Designing a minibinder against a NarL/FixJ family response regulator

The target is a DNA-binding NarL/FixJ family response regulator from Alphaproteobacteria.

Target sequence: MSNETILIVEDDFFIAMDVEATLIAAGYSLAGIAASAEEAIHLAVSSRPALVIMDIRLAGKRDGVDAALELFRDHGIRCIFATAHADHEIIQRADPACPLAWLQKPYSMTSLVGAVQKALIEISSKSVDE

Starting binder sequence: MSDIILALIFQFLADMKDFDPETRKRLFRALILYIRRIEDSGMSPEEQEKIFKRFYKRFKKFVKEVKQ

Predicted complex (target, then binder):
Amino acid sequence: MSNETILIVEDDFFIAMDVEATLIAAGYSLAGIAASAEEAIHLAVSSRPALVIMDIRLAGKRDGVDAALELFRDHGIRCIFATAHADHEIIQRADPACPLAWLQKPYSMTSLVGAVQKALIEISSKSVDE
Amino acid sequence: MSDIILALIFQFLADMKDFDPETRKRLFRALILYIRRIEDSGMSPEEQEKIFKRFYKRFKKFVKEVKQ
Repeated sequence: MSNETILIVEDDFFIAMDVEATLIAAGYSLAGIAASAEEAIHLAVSSRPALVIMDIRLAGKRDGVDAALELFRDHGIRCIFATAHADHEIIQRADPACPLAWLQKPYSMTSLVGAVQKALIEISSKSVDE
Repeated sequence: MSDIILALIFQFLADMKDFDPETRKRLFRALILYIRRIEDSGMSPEEQEKIFKRFYKRFKKFVKEVKQ
């Protein structure tokens, strides 16, 4: 009945629309679309998505790494990060959030779907291994 | 439910005419996908309205930002 729910965190309107359309076409349900770290946390807490596609650069005071750290620490929700630049500093800062994958911008929609598929398998496999 | 969503669809169509042809094409495709999502989803009327209102709010924010 219900498909896997995914939260999109992206402040560019057209990128968010493209990601949404791609995930719907692939058969996924969306928890919503957020444009800031604060909105992302609010929607994730209320909707409990399976995973979050998190743009690191966001409008506002906090970036996507800050949101991902809070989501994992406080709610056990993990993220696929989207970034134009994934240097060592960013990767090390994000590591405690247990990232599911990294997507280098500009990424293809094929790469996005592939990353989501692998991430959902990883989450499910961990549950089975217990 | 359908009256609210229909009104938002017409407002979206009117607002998108202010954009260049390529942007209008992308916006129209986005609208079609949202309509299909609503039609194919089995969602309650309340859920459909909530989703479409959120999409429309994001669109209005985008319009406001472009005008700056």

All structures and binding outcomes here are computed predictions, and none has been measured.

Round 1. How does predicted affinity respond when the starting binder receives Arg37Ala/Phe59Trp? It rises. Arg37, on the binder's second helix, forms a salt bridge with the target's Glu20 and lies against its Ile24. Alanine gives up the bridge but nestles against the target's Ala21, Ile24 and Ala25, a nonpolar patch that plausibly suits a small side chain. On the binder's third helix, Trp59 meets the target's Phe13 as Phe59 does, with a broader ring. Either change could be responsible, and both go forward in the new incumbent, the best design so far.

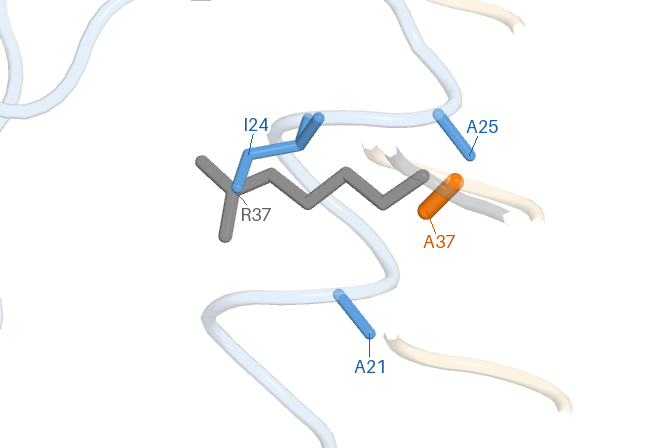
Arg37Ala beside the target's Ala21, Ile24 and Ala25, with the old binder laid onto the new pose, the old side chain gray, the new one orange and target residues blue. Only one of the repeated predictions is pictured each time, with dashes for its possible hydrogen bonds; the text counts only contacts that most of the models share.

Round 2. Is the Thr23Val/Arg58Leu variant predicted to be a stronger binder? No, it is far weaker, and the incumbent stays. Thr23, on the second helix, only grazes the target's Phe14. Arg58, on the third, rests against the target's Phe13 and Ile33 and pairs with its Glu20. Leucine is shorter and cannot form polar bonds with its side chain, so losing the arginine is the likelier cause. The changes are not separated, however, and the variant cannot be placed reliably on the target.

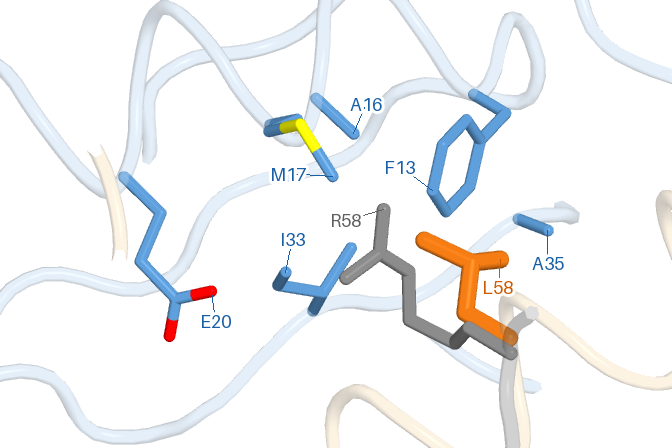
Arg58Leu, with target residues including Phe13, Glu20 and Ile33.

Round 3. Is Leu27Ile/Tyr34Lys/Phe62Trp expected to let the binder engage the target more strongly? No, much less strongly, so the changes are dropped. In the incumbent's second helix, Leu27 touches the target's Phe14, while Tyr34 lies against its Met17 and Glu20 and hydrogen-bonds to that glutamate. Phe62, on the third helix, contacts the target's Phe13 and Phe14. The variant branches one side chain closer to the backbone, removes a ring and enlarges another. With no dependable model of the complex, the loss cannot be assigned to any one of these.

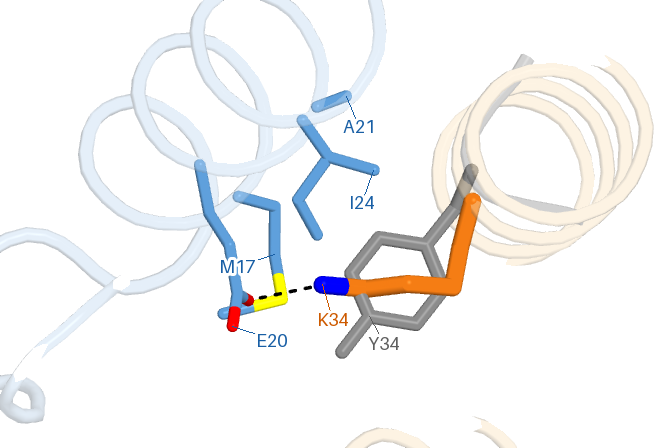
Tyr34Lys near the target's Met17, Glu20, Ala21 and Ile24.

Round 4. Which is predicted to bind more strongly, Asp40Gln or the incumbent? Neither, as they look about equivalent. Position 40, on the binder's second helix, makes no lasting contact with the target as aspartate or as glutamine. Removing its negative charge has little apparent effect, and the incumbent keeps Asp40.

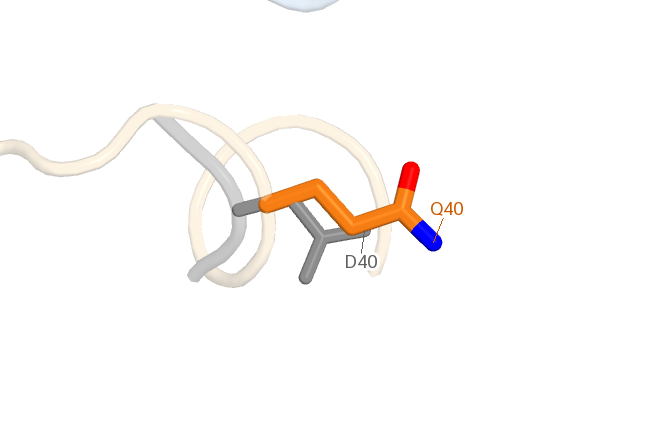
Asp40Gln, with no target residue close enough to be drawn.

Round 5. Should Phe62Ala be considered a downgrade in predicted binding? Yes, a large one, and it is discarded. The ring of the binder's Phe62 sits against the target's neighboring Phe13 and Phe14, and with only a methyl group in its place no convincing bound arrangement emerges. Because this change stands alone, it shows that the side chain matters, probably by covering an oily aromatic patch that alanine cannot reach.

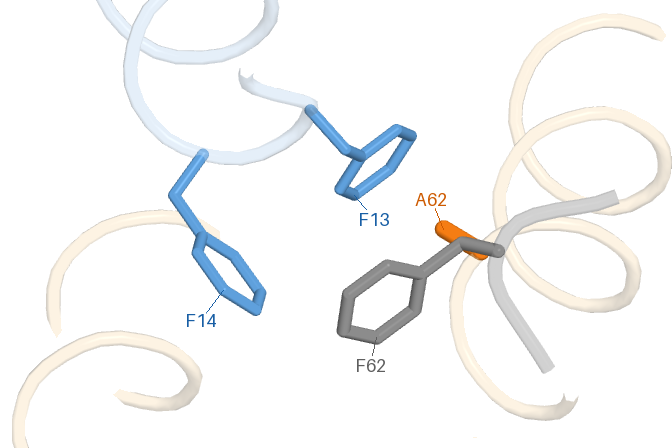
Phe62Ala beside the target's Phe13 and Phe14.

Round 6. What happens to predicted affinity with Tyr34Arg? It falls sharply, and Tyr34 is retained. The binder's tyrosine both packs against the target's Met17 and Glu20 and hydrogen-bonds to Glu20. Arginine could in principle pair with that acid, yet the variant finds no reliable position on the target. A positive charge seems a poor substitute for a rigid ring tipped with a hydroxyl, which also fits the lysine in round 3.

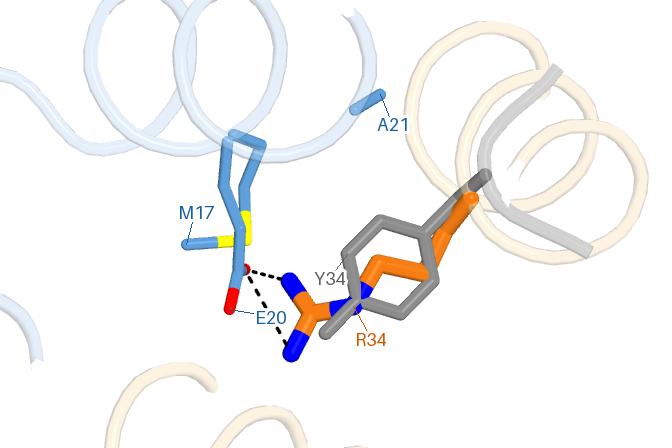
Tyr34Arg near the target's Met17, Glu20 and Ala21.

Round 7. Does the Phe62Tyr variant come out as a stronger binder in the predictions? No, it binds about as well, and the incumbent keeps Phe62. The binder's Tyr62 still meets the target's Phe13, although the contact with Phe14 lapses. Set beside the alanine result, this suggests that a six-membered ring against Phe13 is the useful feature and that an added hydroxyl is merely tolerated.

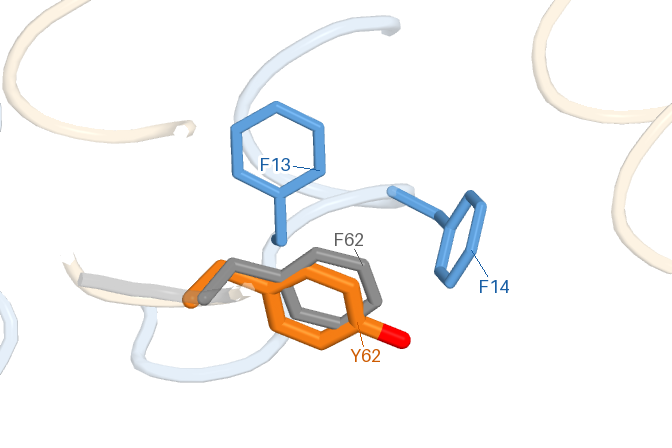
Phe62Tyr beside the target's Phe13 and Phe14.

Round 8. Will Ile51Asn/Arg54Gln/Arg58Lys let the modelled binder grip the target more strongly? No, far less strongly, so the incumbent stands. All these positions lie on the binder's third helix. Ile51 touches the target's Ile24, Arg54 forms a salt bridge with its Glu20, and Arg58 pairs with the same acid while leaning on Phe13 and Ile33. Asparagine makes a nonpolar site polar, glutamine removes a charge, and lysine keeps a charge but lacks arginine's flat, hydrogen-bonding tip. Any of these could contribute, and the complex is too uncertain to show which.

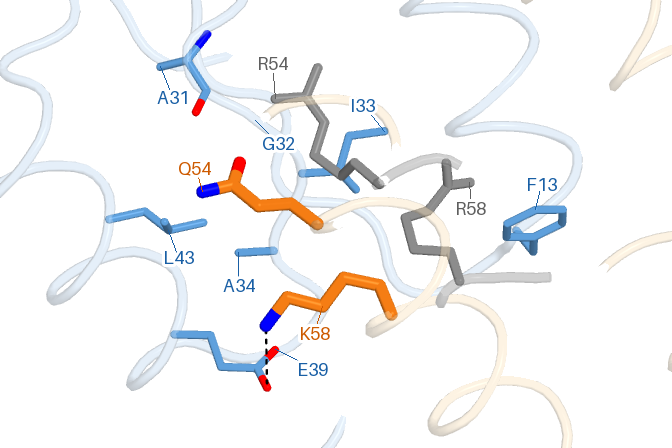
Arg58Lys and Arg54Gln, with target residues including Phe13, Gly32, Ile33 and Glu39.

Round 9. How does Ile51Tyr rank against the incumbent in predicted binding? The variant appears stronger and becomes the incumbent. The binder's Tyr51 keeps isoleucine's contact with the target's Ile24 and also reaches Leu30 in a target loop, packing against it and hydrogen-bonding to its backbone. The binder's Tyr34 loses touch with the target's Met17, but the trade is favorable overall. Tyrosine probably suits this spot because its ring covers nonpolar side chains while its hydroxyl can reach an exposed backbone group.

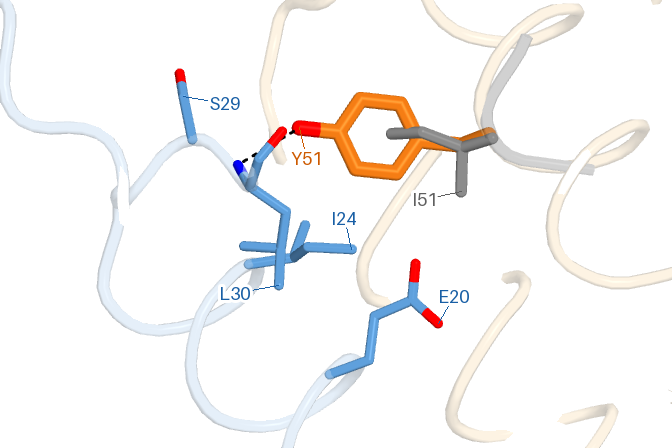
Ile51Tyr among the target's Glu20, Ile24, Ser29 and Leu30.

Round 10. With Tyr51 in place, does Asp40Gln count as a predicted downgrade? No, it is essentially a lateral move. As before, neither side chain at binder position 40 holds a steady contact with the target, and the change is not adopted.

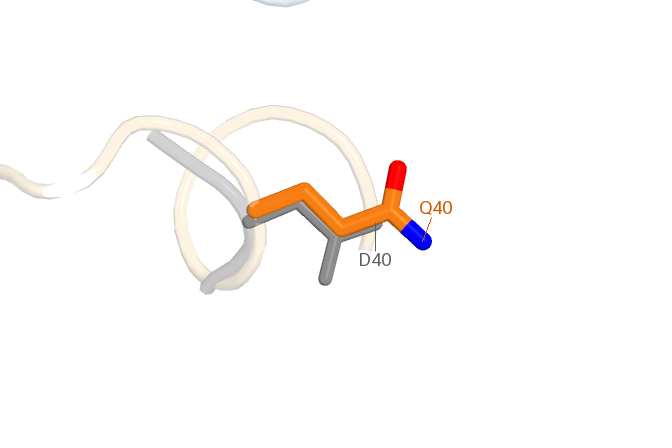
Asp40Gln, with no target residue near enough to appear.

Round 11. How does predicted affinity change with Arg26His/Tyr34His/Tyr51Phe? It drops steeply, leaving the incumbent in place. Arg26, on the binder's second helix, lies against the target's Phe14, and histidine has less reach. His34 offers a smaller ring in place of the tyrosine that hydrogen-bonds to the target's Glu20. Phe51 lacks the hydroxyl needed to bond to the target's Leu30 backbone. Losing both tyrosines is a plausible cause, but no change is isolated and the variant has no trustworthy bound structure.

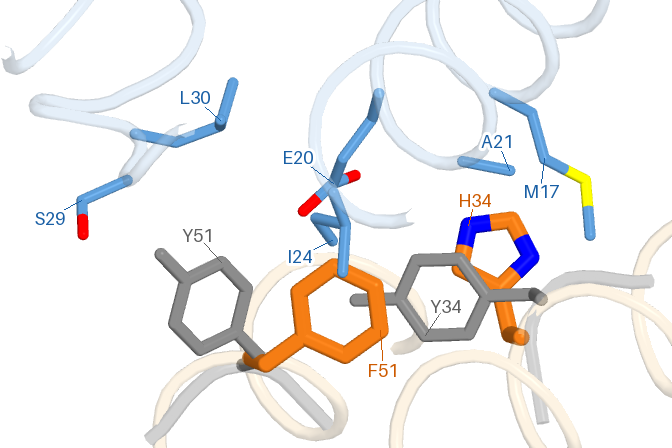
Tyr34His and Tyr51Phe near the target's Met17, Glu20, Ile24 and Leu30, with the variant laid onto the earlier design's pose.

Round 12. Is the Ile4Phe/Leu27Ser/Phe55Ile variant expected to be a stronger binder? Yes, stronger, and all three changes pass into the incumbent. Position 4, on the binder's first helix, has no stable target contact before or after. Ser27 still touches the target's Phe14, and Ile55, on the third helix, keeps phenylalanine's contacts with the target's Phe13 and Met17. Elsewhere in the binder, Tyr34 regains the target's Met17 and Arg58 loses its salt bridge to Glu20, so that bridge looks dispensable. Smaller side chains at 27 and 55 may let the helices settle better, though the contacts do not single out a cause.

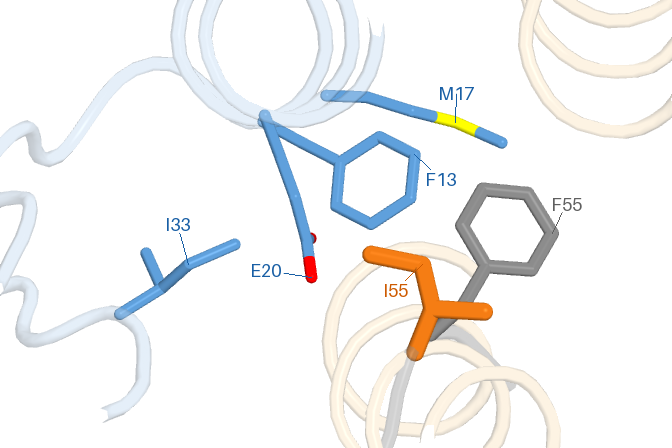
Phe55Ile among the target's Phe13, Met17, Glu20 and Ile33.

Round 13. Is Arg54Trp predicted to make the binder engage the target more strongly? No, less strongly, and Arg54 stays. In the incumbent, this arginine forms a salt bridge with the target's Glu20, hydrogen-bonds to its Leu30 backbone and rests on its Gly32. Tryptophan spreads along the target loop from Leu30 through Ala31 and Gly32 to Ile33, but makes neither polar bond. The binder's Arg58 recovers its bridge to Glu20, while Met43, in a binder loop, loses the target's Ile24. Broader packing apparently does not make up for arginine's polar links here.

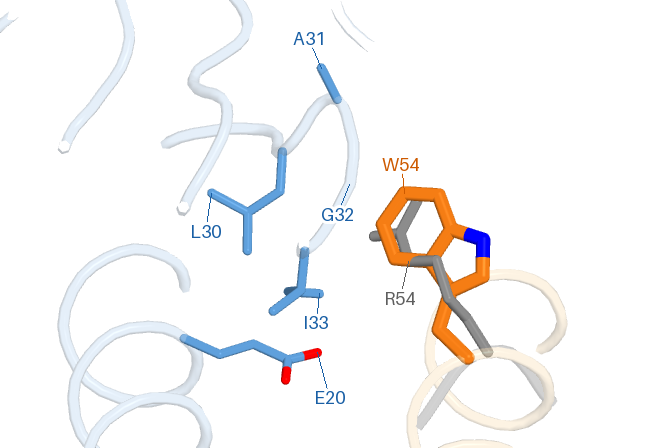
Arg54Trp beside the target's Glu20 and its loop from Leu30 to Ile33.

Round 14. Between Asp40Gln and the current incumbent, which has the stronger predicted binding? The variant does, and Gln40 is carried forward. Binder position 40 still makes no persistent contact with the target, so the contacts do not explain the gain. Since the same change is neutral in rounds 4 and 10, the benefit may depend on the surrounding sequence or reflect variation between predictions.

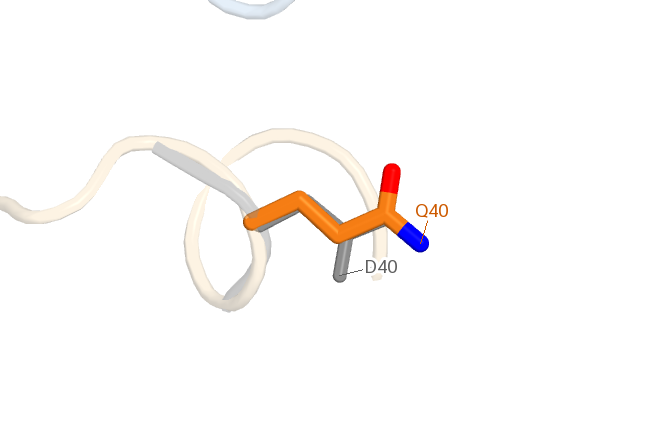
Asp40Gln, with no target residue within drawing range.

Round 15. Should Ala30Met be regarded as a predicted downgrade from the incumbent? Yes, a severe one, and it is rejected. Ala30, on the binder's second helix, only brushes the target's Phe14, Met17 and Asp18, whereas methionine packs against Met17. Such light contact can look like room to fill, but the result suggests that the helices lie too close here to accommodate a long side chain comfortably.

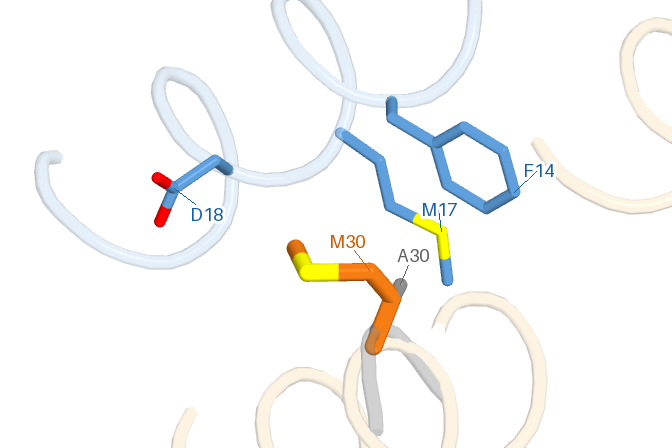
Ala30Met facing the target's Phe14, Met17 and Asp18.

Round 16. What does Ala30Leu do to predicted affinity? It lowers it greatly, and the incumbent keeps Ala30. The new leucine presses against the target's Phe13, Phe14 and Met17, and other contacts shift. The binder's Ala37 gains the target's Ala25, and its Arg58 pairs with Glu20 again. However, the binder's Ser27 loses the target's Phe14, its Ile38 loses Ile24, and its Arg54 loses the bridge to Glu20. As with methionine, the likely problem is bulk that disturbs the fit of the surrounding interface.

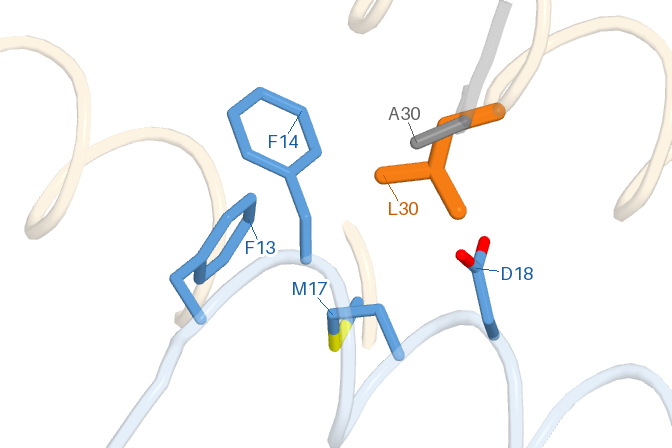
Ala30Leu facing the target's Phe13, Phe14, Met17 and Asp18.

The best design overall is the incumbent from round 14, carrying Ile4Phe/Leu27Ser/Arg37Ala/Asp40Gln/Ile51Tyr/Phe55Ile/Phe59Trp. It is predicted to bind far better than the starting design, and its interface is modelled with confidence.

Final binder sequence: MSDFILALIFQFLADMKDFDPETRKRSFRALILYIRAIEQSGMSPEEQEKYFKRIYKRWKKFVKEVKQ

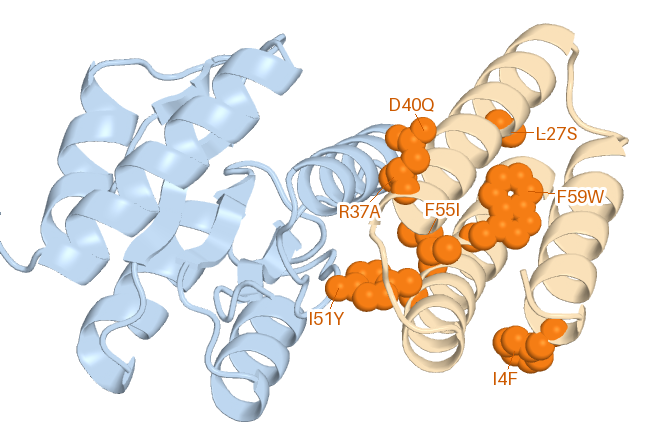
The whole final complex, with the target pale blue, the binder pale orange and side chains that differ from the start shown as orange spheres.

The predictions favor a binder that covers the target's helical face with nonpolar side chains and makes polar bonds along its edge. The target's Phe13 and Phe14 call for a ring at binder position 62, where phenylalanine and tyrosine do about equally well. The binder's Ile55, Trp59 and Arg58 also surround Phe13, its Arg26 and Ser27 meet Phe14, and its Phe12 and Ile55 touch Met17. Farther along, the binder's Ala37, Ile38 and Met43 cover the target's Ile24. The individual merits of these supporting residues remain untested.

Around the target's Glu20 and adjoining loop, the predictions favor side chains that combine packing with polar bonds. The binder's Tyr34 spans the target helix from Met17 to Ile24 and hydrogen-bonds to Glu20, its Tyr51 bonds to the Leu30 backbone, and its Arg54 links Glu20 with that same backbone. The binder's Arg58 ends up bonded to the target's Ile33 backbone and Glu39, although it is only ever replaced alongside other changes. The predictions keep binder position 30 small, and they weigh against bulk there, removing the ring at 62, swapping Tyr34 for a positive side chain, or trading the polar bonds of Arg54 for extra packing.